Scientist: The target is the arginine repressor of Thermotoga maritima. Its site spans helices, strands and loops, mixing charged and nonpolar side chains.

Target: MKISKKRRQELIRKIIHEKKISNQFQIVEELKKYGIKAVQPTVARDLKEIGAVKIMDESGNYVYKLLDETPVIDPWKELKRNFKSFVESIDRAGNLIVIKTIPGTASGIARVIDRLDIDEIVGTLAGDDTIFVAVRDPESCEKIVEKLSSIL

Starting minibinder, our first working design: NREIRRRLRRLQRDYRALYRVAWRALAEMPEDEDPESEAGVELIAMFQRLEQMLTEILRLRFRLSQ

Backbone model:
Amino acid sequence: MKISKKRRQELIRKIIHEKKISNQFQIVEELKKYGIKAVQPTVARDLKEIGAVKIMDESGNYVYKLLDETPVIDPWKELKRNFKSFVESIDRAGNLIVIKTIPGTASGIARVIDRLDIDEIVGTLAGDDTIFVAVRDPESCEKIVEKLSSIL
Amino acid sequence: NREIRRRLRRLQRDYRALYRVAWRALAEMPEDEDPESEAGVELIAMFQRLEQMLTEILRLRFRLSQ
């Protein structure tokens, strides 16, 4: 049976939600149970497209998670953890905050920033390794940059 | 800690370099490429290496944050 990219990605979301997945080959093996033949590069592309990232769990193991689907009790604590893991630098260009990340992680982190629901943030745009955070005015931008830098 | 920071900088640089090569190769790969072909095997190996490097980067960053 032919499986669409969308259906395969839905299954990957289910797999990483229900199981502790520590590497991409484990996803390849799980997909075989559904009759889907996929290789690791295809799974890597799927994980990037759905915004999955590898983060440390409470046991100290690194597992794949969807950052925007986990209930967040303390959004700033969650952001701090992600910044320490993935953010390489933070700069300012006028009213833009420019965040450089480990390649492949920018979109997931941008979704975490959006969930902070900071009124002064107009929006975010994520590439592969870069996030632009658009801020309403220069004074707010300076304060937000200071706060984001403090959690690195 | 100086050794950890130096190792992290080198690993992140090497990771970024391999990331560009691997993802370009994936984007240029024909959709029907045999995964057991020379090109398919090389691509899989690159992505396996990327995942290994990423996990080590995350471990080093955690150690520096302690």
């Amino acid at each position: 049976m032919k499986i669409s990219k969308k259906r395969r990605q839905e299954l990957i979301r289910k797999i990483i939600h229900e199981k502790k997945i520590s590497n991409q080959f484990q996803i390849v093996e799980e997909l075989k149970k559904y009759g889907i033949k996929a290789v690791q590069p295809t799974v890597a592309r799927d994980l990037k497209e759905i915004g999955a990232v590898k983060i440390m769990d409470e046991s100290g193991n690194y597992v794949y998670k969807l950052l925007d689907e986990t209930p967040v009790i303390d959004p700033w604590k969650e952001l701090k953890r992600n910044f320490k893991s993935f953010v390489e630098s933070i700069d300012r260009a006028g009213n833009l905050i420019v965040i450089k990340t480990i390649p492949g992680t920018a979109s997931g982190i941008a979704r975490v920033i959006d969930r902070l629901d900071i009124d002064e943030i107009v929006g975010t745009l994520a590439g592969d390794d870069t996030i632009f955070v658009a801020v309403r005015d220069p004074e707010s931008c300076e304060k937000i940059v200071e706060k984001l830098s403090s959690i690195l | 800690n100086r050794e950890i920071r130096r190792r992290l900088r080198r690993l992140q640089r090497d990771y970024r370099a391999l990331y560009r090569v691997a993802w370009r190769a994936l984007a240029e790969m024909p959709e029907d490429e045999d995964p057991e072909s020379e090109a398919g095997v090389e691509l899989i190996a690159m992505f396996q290496r990327l995942e290994q490097m990423l996990t080590e980067i995350l471990r080093l960053r955690f150690r520096l944050s302690q």

Colleague: Every structure, gain, loss and tie here is computed rather than measured. Each candidate modifies the working design, and its mutations carry forward only if it ranks higher.

Scientist: Binder Arg16 forms salt bridges with target Glu88 and Asp129, Tyr19 hydrogen-bonds to target Asp128, and Phe47 rests against target Pro41 and Ala44. How would R16N, Y19Q and F47I change the interaction?

Colleague: They are predicted to weaken it greatly. Ile47 keeps its neighbours, but Asn16 loses the salt bridges and Gln19 the hydrogen bond. Those losses probably matter, though no mutation is isolated.

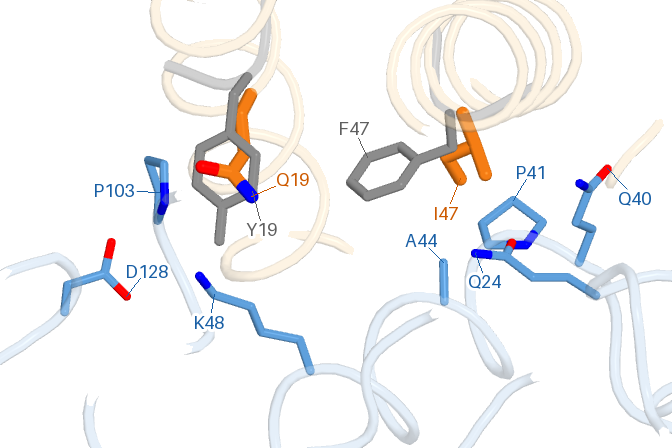
F47I and Y19Q, old side chains gray and new orange, with target residues including Pro41, Pro103 and Asp128 in blue. In every panel, a dashed line is a polar contact in that particular model; the description keeps to bonds found in a majority of the models.

Scientist: Binder Trp23 lies against target Ala44, Arg45 and Lys48. Does W23Y, with R16L and F47Q, bind more tightly or more loosely?

Colleague: More loosely, by prediction. Tyr23 keeps only Lys48, Gln47 stays in contact, and Leu16 cannot form salt bridges. Both candidates remove Arg16, which hints that its charge matters.

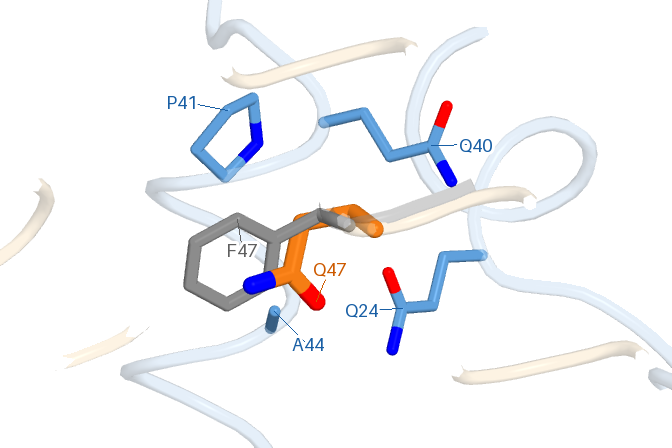
F47Q beside target Gln40, Pro41 and Ala44.

Scientist: Binder Glu51 pairs with target Lys54 and hydrogen-bonds to target Gln24, Gln40 and Tyr64. Is E51L affinity-enhancing, reducing or neutral?

Colleague: Neutral, as modelled. Leu51 touches only target Asn23. The contacts don't explain why losing that polar network costs so little.

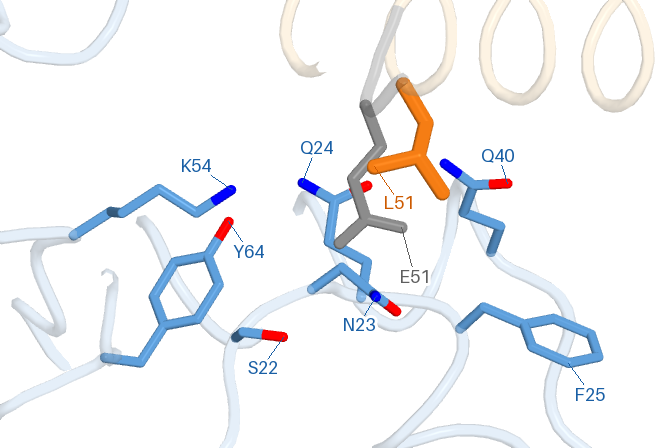
E51L among target Asn23, Gln24, Lys54 and Tyr64.

Scientist: Binder Tyr15 covers target Ile102 and Pro103, and Pro35 meets target Val39. How does binding shift with Y15I, P35V and E51H?

Colleague: Predicted binding shifts far downward. The binder cannot be placed reliably, so contacts offer no explanation.

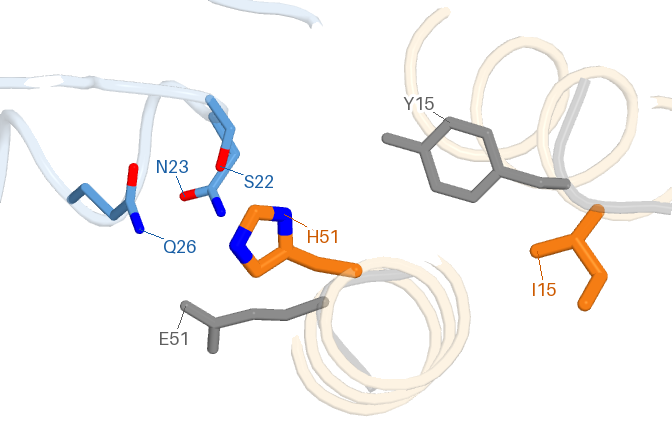
E51H and Y15I, with the old binder overlaid on the new pose and target Ser22, Asn23 and Gln26 drawn.

Scientist: Phe62, in the binder's second helix, touches target Met56. What would F62H do to the interaction?

Colleague: It is expected to strengthen it, and joins the working design. His62 still touches Met56, while binder Glu51 loses its salt bridge. A smaller, more polar ring may suit this spot, but the contacts don't show why.

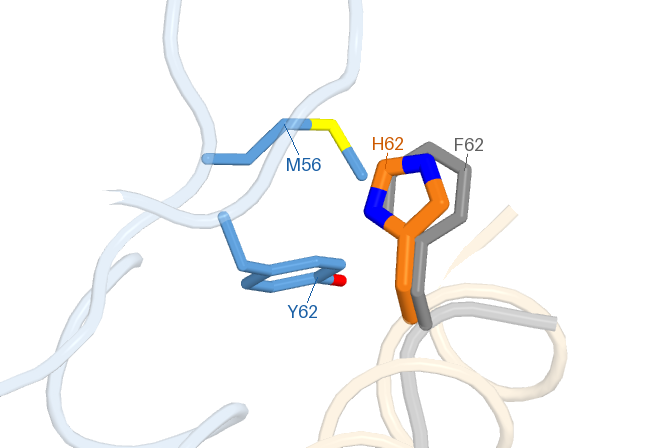
F62H beside target Met56 and Tyr62.

Scientist: Gln12, in the binder's first helix, grazes target Glu88. Is binding tighter or looser with Q12H?

Colleague: Neither; it is predicted to bind about as well. His12 hydrogen-bonds to Glu88, but binder Glu51 loses its bond to target Gln40, perhaps offsetting that.

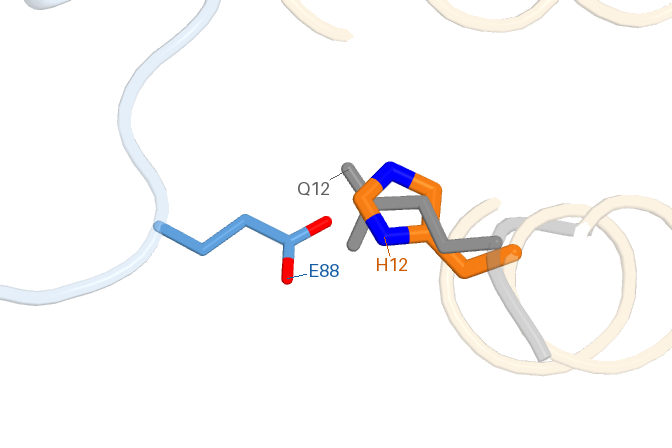
Q12H beside target Glu88.

Scientist: Binder Ala27 and Gly40 have no steady target contact, while Glu51 still bonds to target Gln24, Gln40 and Tyr64. How would you categorise A27D, G40M and E51D?

Colleague: Affinity-enhancing in the prediction, so all three are kept. Asp27 pairs with target Arg45, and Met40 reaches target Val39. The shorter Asp51 gives up Gln40 but restores the salt bridge to target Lys54. Matched charges and added nonpolar contact could both contribute.

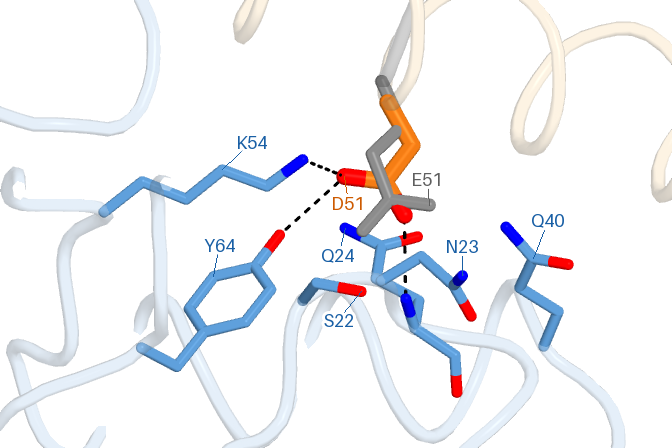
E51D among target Asn23, Gln24, Lys54 and Tyr64.

Scientist: Binder Leu43 leans on target Pro41. Does L43V shift binding?

Colleague: Computed binding hardly shifts. Valine still reaches Pro41, so a smaller nonpolar side chain seems sufficient.

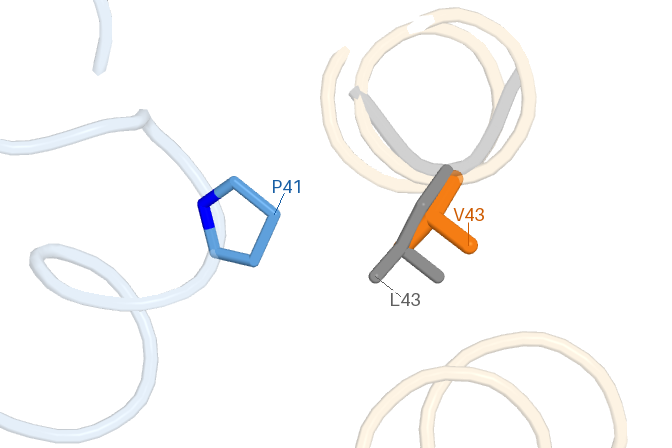
L43V beside target Pro41.

Scientist: Binder Trp23 still spans target Ala44, Arg45 and Lys48. How would W23Y alone change the interaction?

Colleague: It likely wouldn't, according to the prediction. Tyr23 retains only Arg45, suggesting that tryptophan's broader ring is dispensable here.

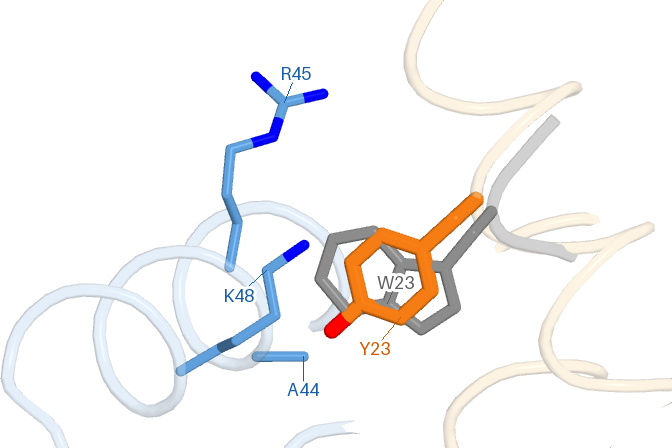
W23Y beside target Ala44, Arg45 and Lys48.

Scientist: Binder Phe47 sits against target Gln40, Pro41 and Ala44. Does F47L tighten or loosen binding?

Colleague: Neither, as modelled. Leucine keeps those neighbours, so an aromatic ring appears unnecessary. Binder Asp27 also loses its salt bridge, with no evident net cost.

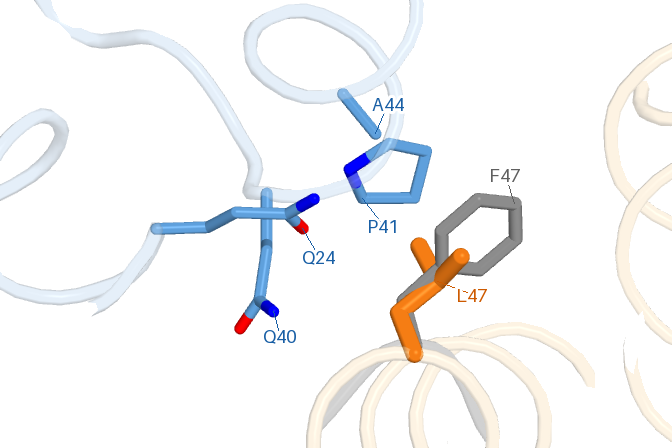
F47L beside target Gln40, Pro41 and Ala44.

Scientist: Binder Ile44 contacts target Val39 and Pro41. Which category fits I44T?

Colleague: Predicted affinity-neutral. The smaller, more polar threonine only brushes target Gln40 and Pro41, so isoleucine's packing probably contributes little.

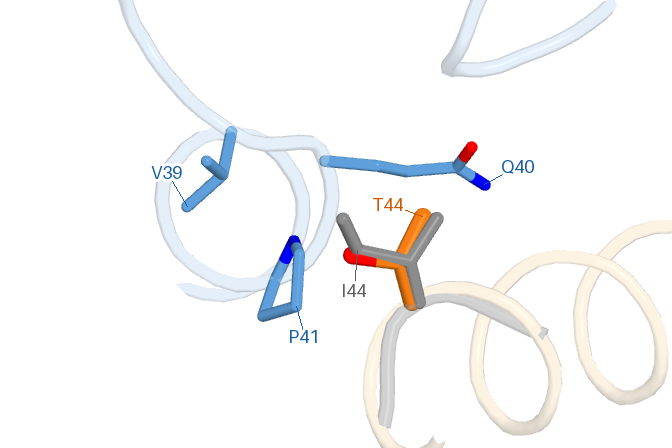
I44T beside target Val39, Gln40 and Pro41.

Scientist: Back to binder Gln12, which skims target Glu88. How does binding shift with Q12M, if at all?

Colleague: No real shift is predicted. Met12 reaches target Ile102 while binder Tyr15 loses it, possibly just exchanging nonpolar contacts.

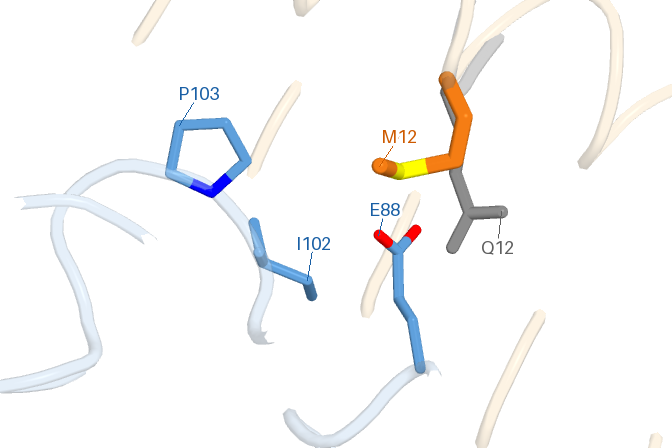
Q12M near target Glu88, Ile102 and Pro103.

Scientist: Binder Tyr15 and Tyr19 cover the target loop around Pro103, with Tyr19 bonding to its Gly104 backbone, and Asp27 pairs with target Arg45. What would Y15F, Y19V and D27Y do?

Colleague: They would leave the modelled interaction about as strong. Phe15 keeps the loop contacts, Val19 touches only Pro103, and Tyr27 has no steady partner. The lost polar contacts may be dispensable, or offset by new packing, such as binder Ile57 against target Ile102.

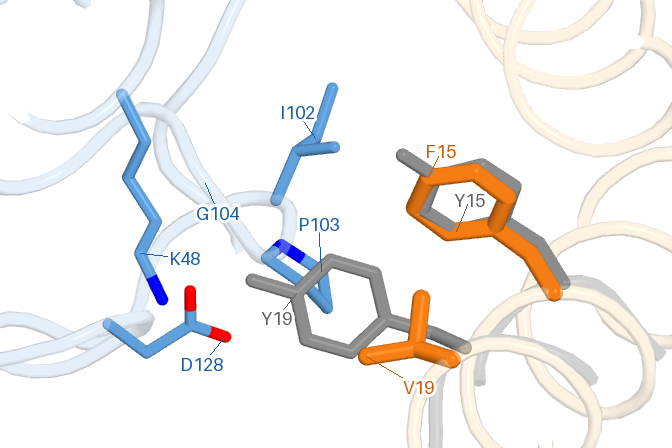
Y19V and Y15F near target Ile102, Pro103, Gly104 and Asp128.

Scientist: Binder Gln12 grazes target Glu88, while Leu43 and Phe47 share target Pro41. Do Q12M, L43S and F47H make binding tighter or looser?

Colleague: Neither, by prediction. Met12 and Ser43 make only glancing contact, and binder Arg16 loses its bridge to target Asp129 but keeps Glu88. His47 holds target Pro41 and Ala44, which may be enough.

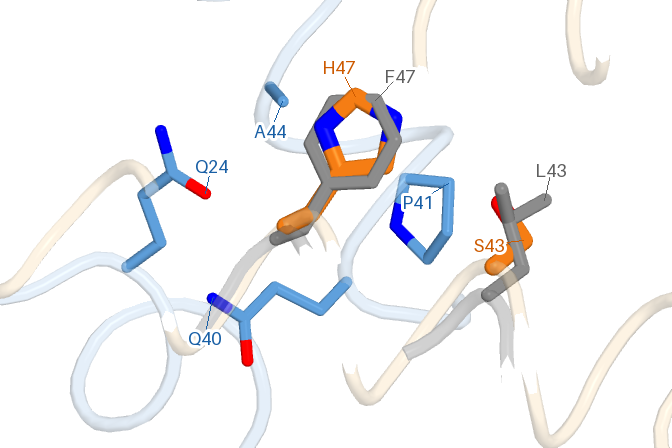
F47H and L43S near target Gln40, Pro41 and Ala44.

Scientist: Leu26, in the binder's first helix, touches target Pro41 and Arg45. How would you classify L26F?

Colleague: Slightly affinity-enhancing, as computed, and it is kept. Phe26 retains those contacts and adds target Thr42, so the larger ring probably covers that helix a little better.

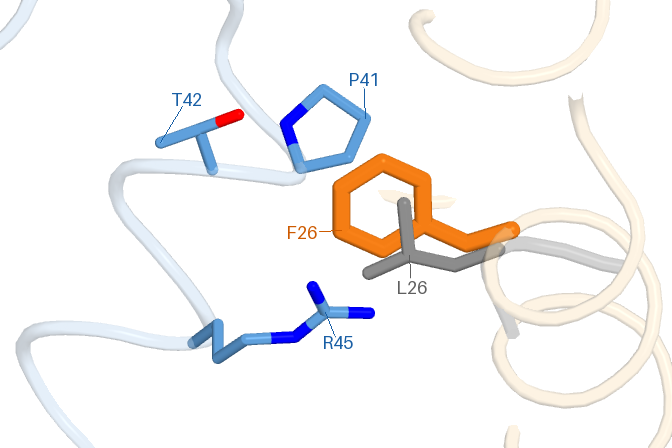
L26F beside target Pro41, Thr42 and Arg45.

Scientist: Which design ranks best overall?

Colleague: The one carrying L26F, A27D, G40M, E51D and F62H. It is predicted to be far better than the start, with a confidently modelled interface.

Final sequence: NREIRRRLRRLQRDYRALYRVAWRAFDEMPEDEDPESEAMVELIAMFQRLDQMLTEILRLRHRLSQ

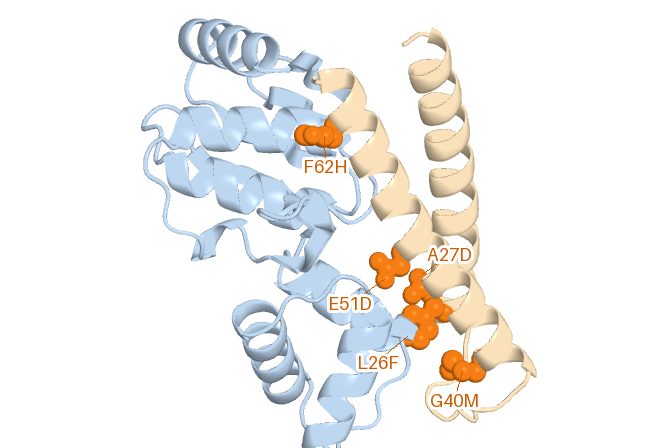
The final complex, target pale blue and binder pale orange, with side chains that differ from the start as orange spheres.

Scientist: What does this target want from a binder?

Colleague: The predictions favor nonpolar packing alongside matched charges. On the binder's first helix, Arg16 faces target Glu88 and Asp129, Tyr15 and Tyr19 cover target Pro103, and aromatic rings at 23 and 26 lie along the target helix bearing Arg45.

On the second helix, they favor histidine over phenylalanine at 62, along with Met40 against target Val39 and Asp51 beside target Lys54. Those last two share credit with binder Asp27, whose salt bridge is not among the final contacts. Binder Leu58 nestles against target Tyr62 and Phe86, and Arg61 bonds to the target backbone around Ser85, though neither is varied.

Binder positions 12, 23, 43, 44 and 47 tolerate the single substitutions tried, without predicted gain. The changes to avoid are the combinations that remove Arg16, and Y15I, P35V and E51H together.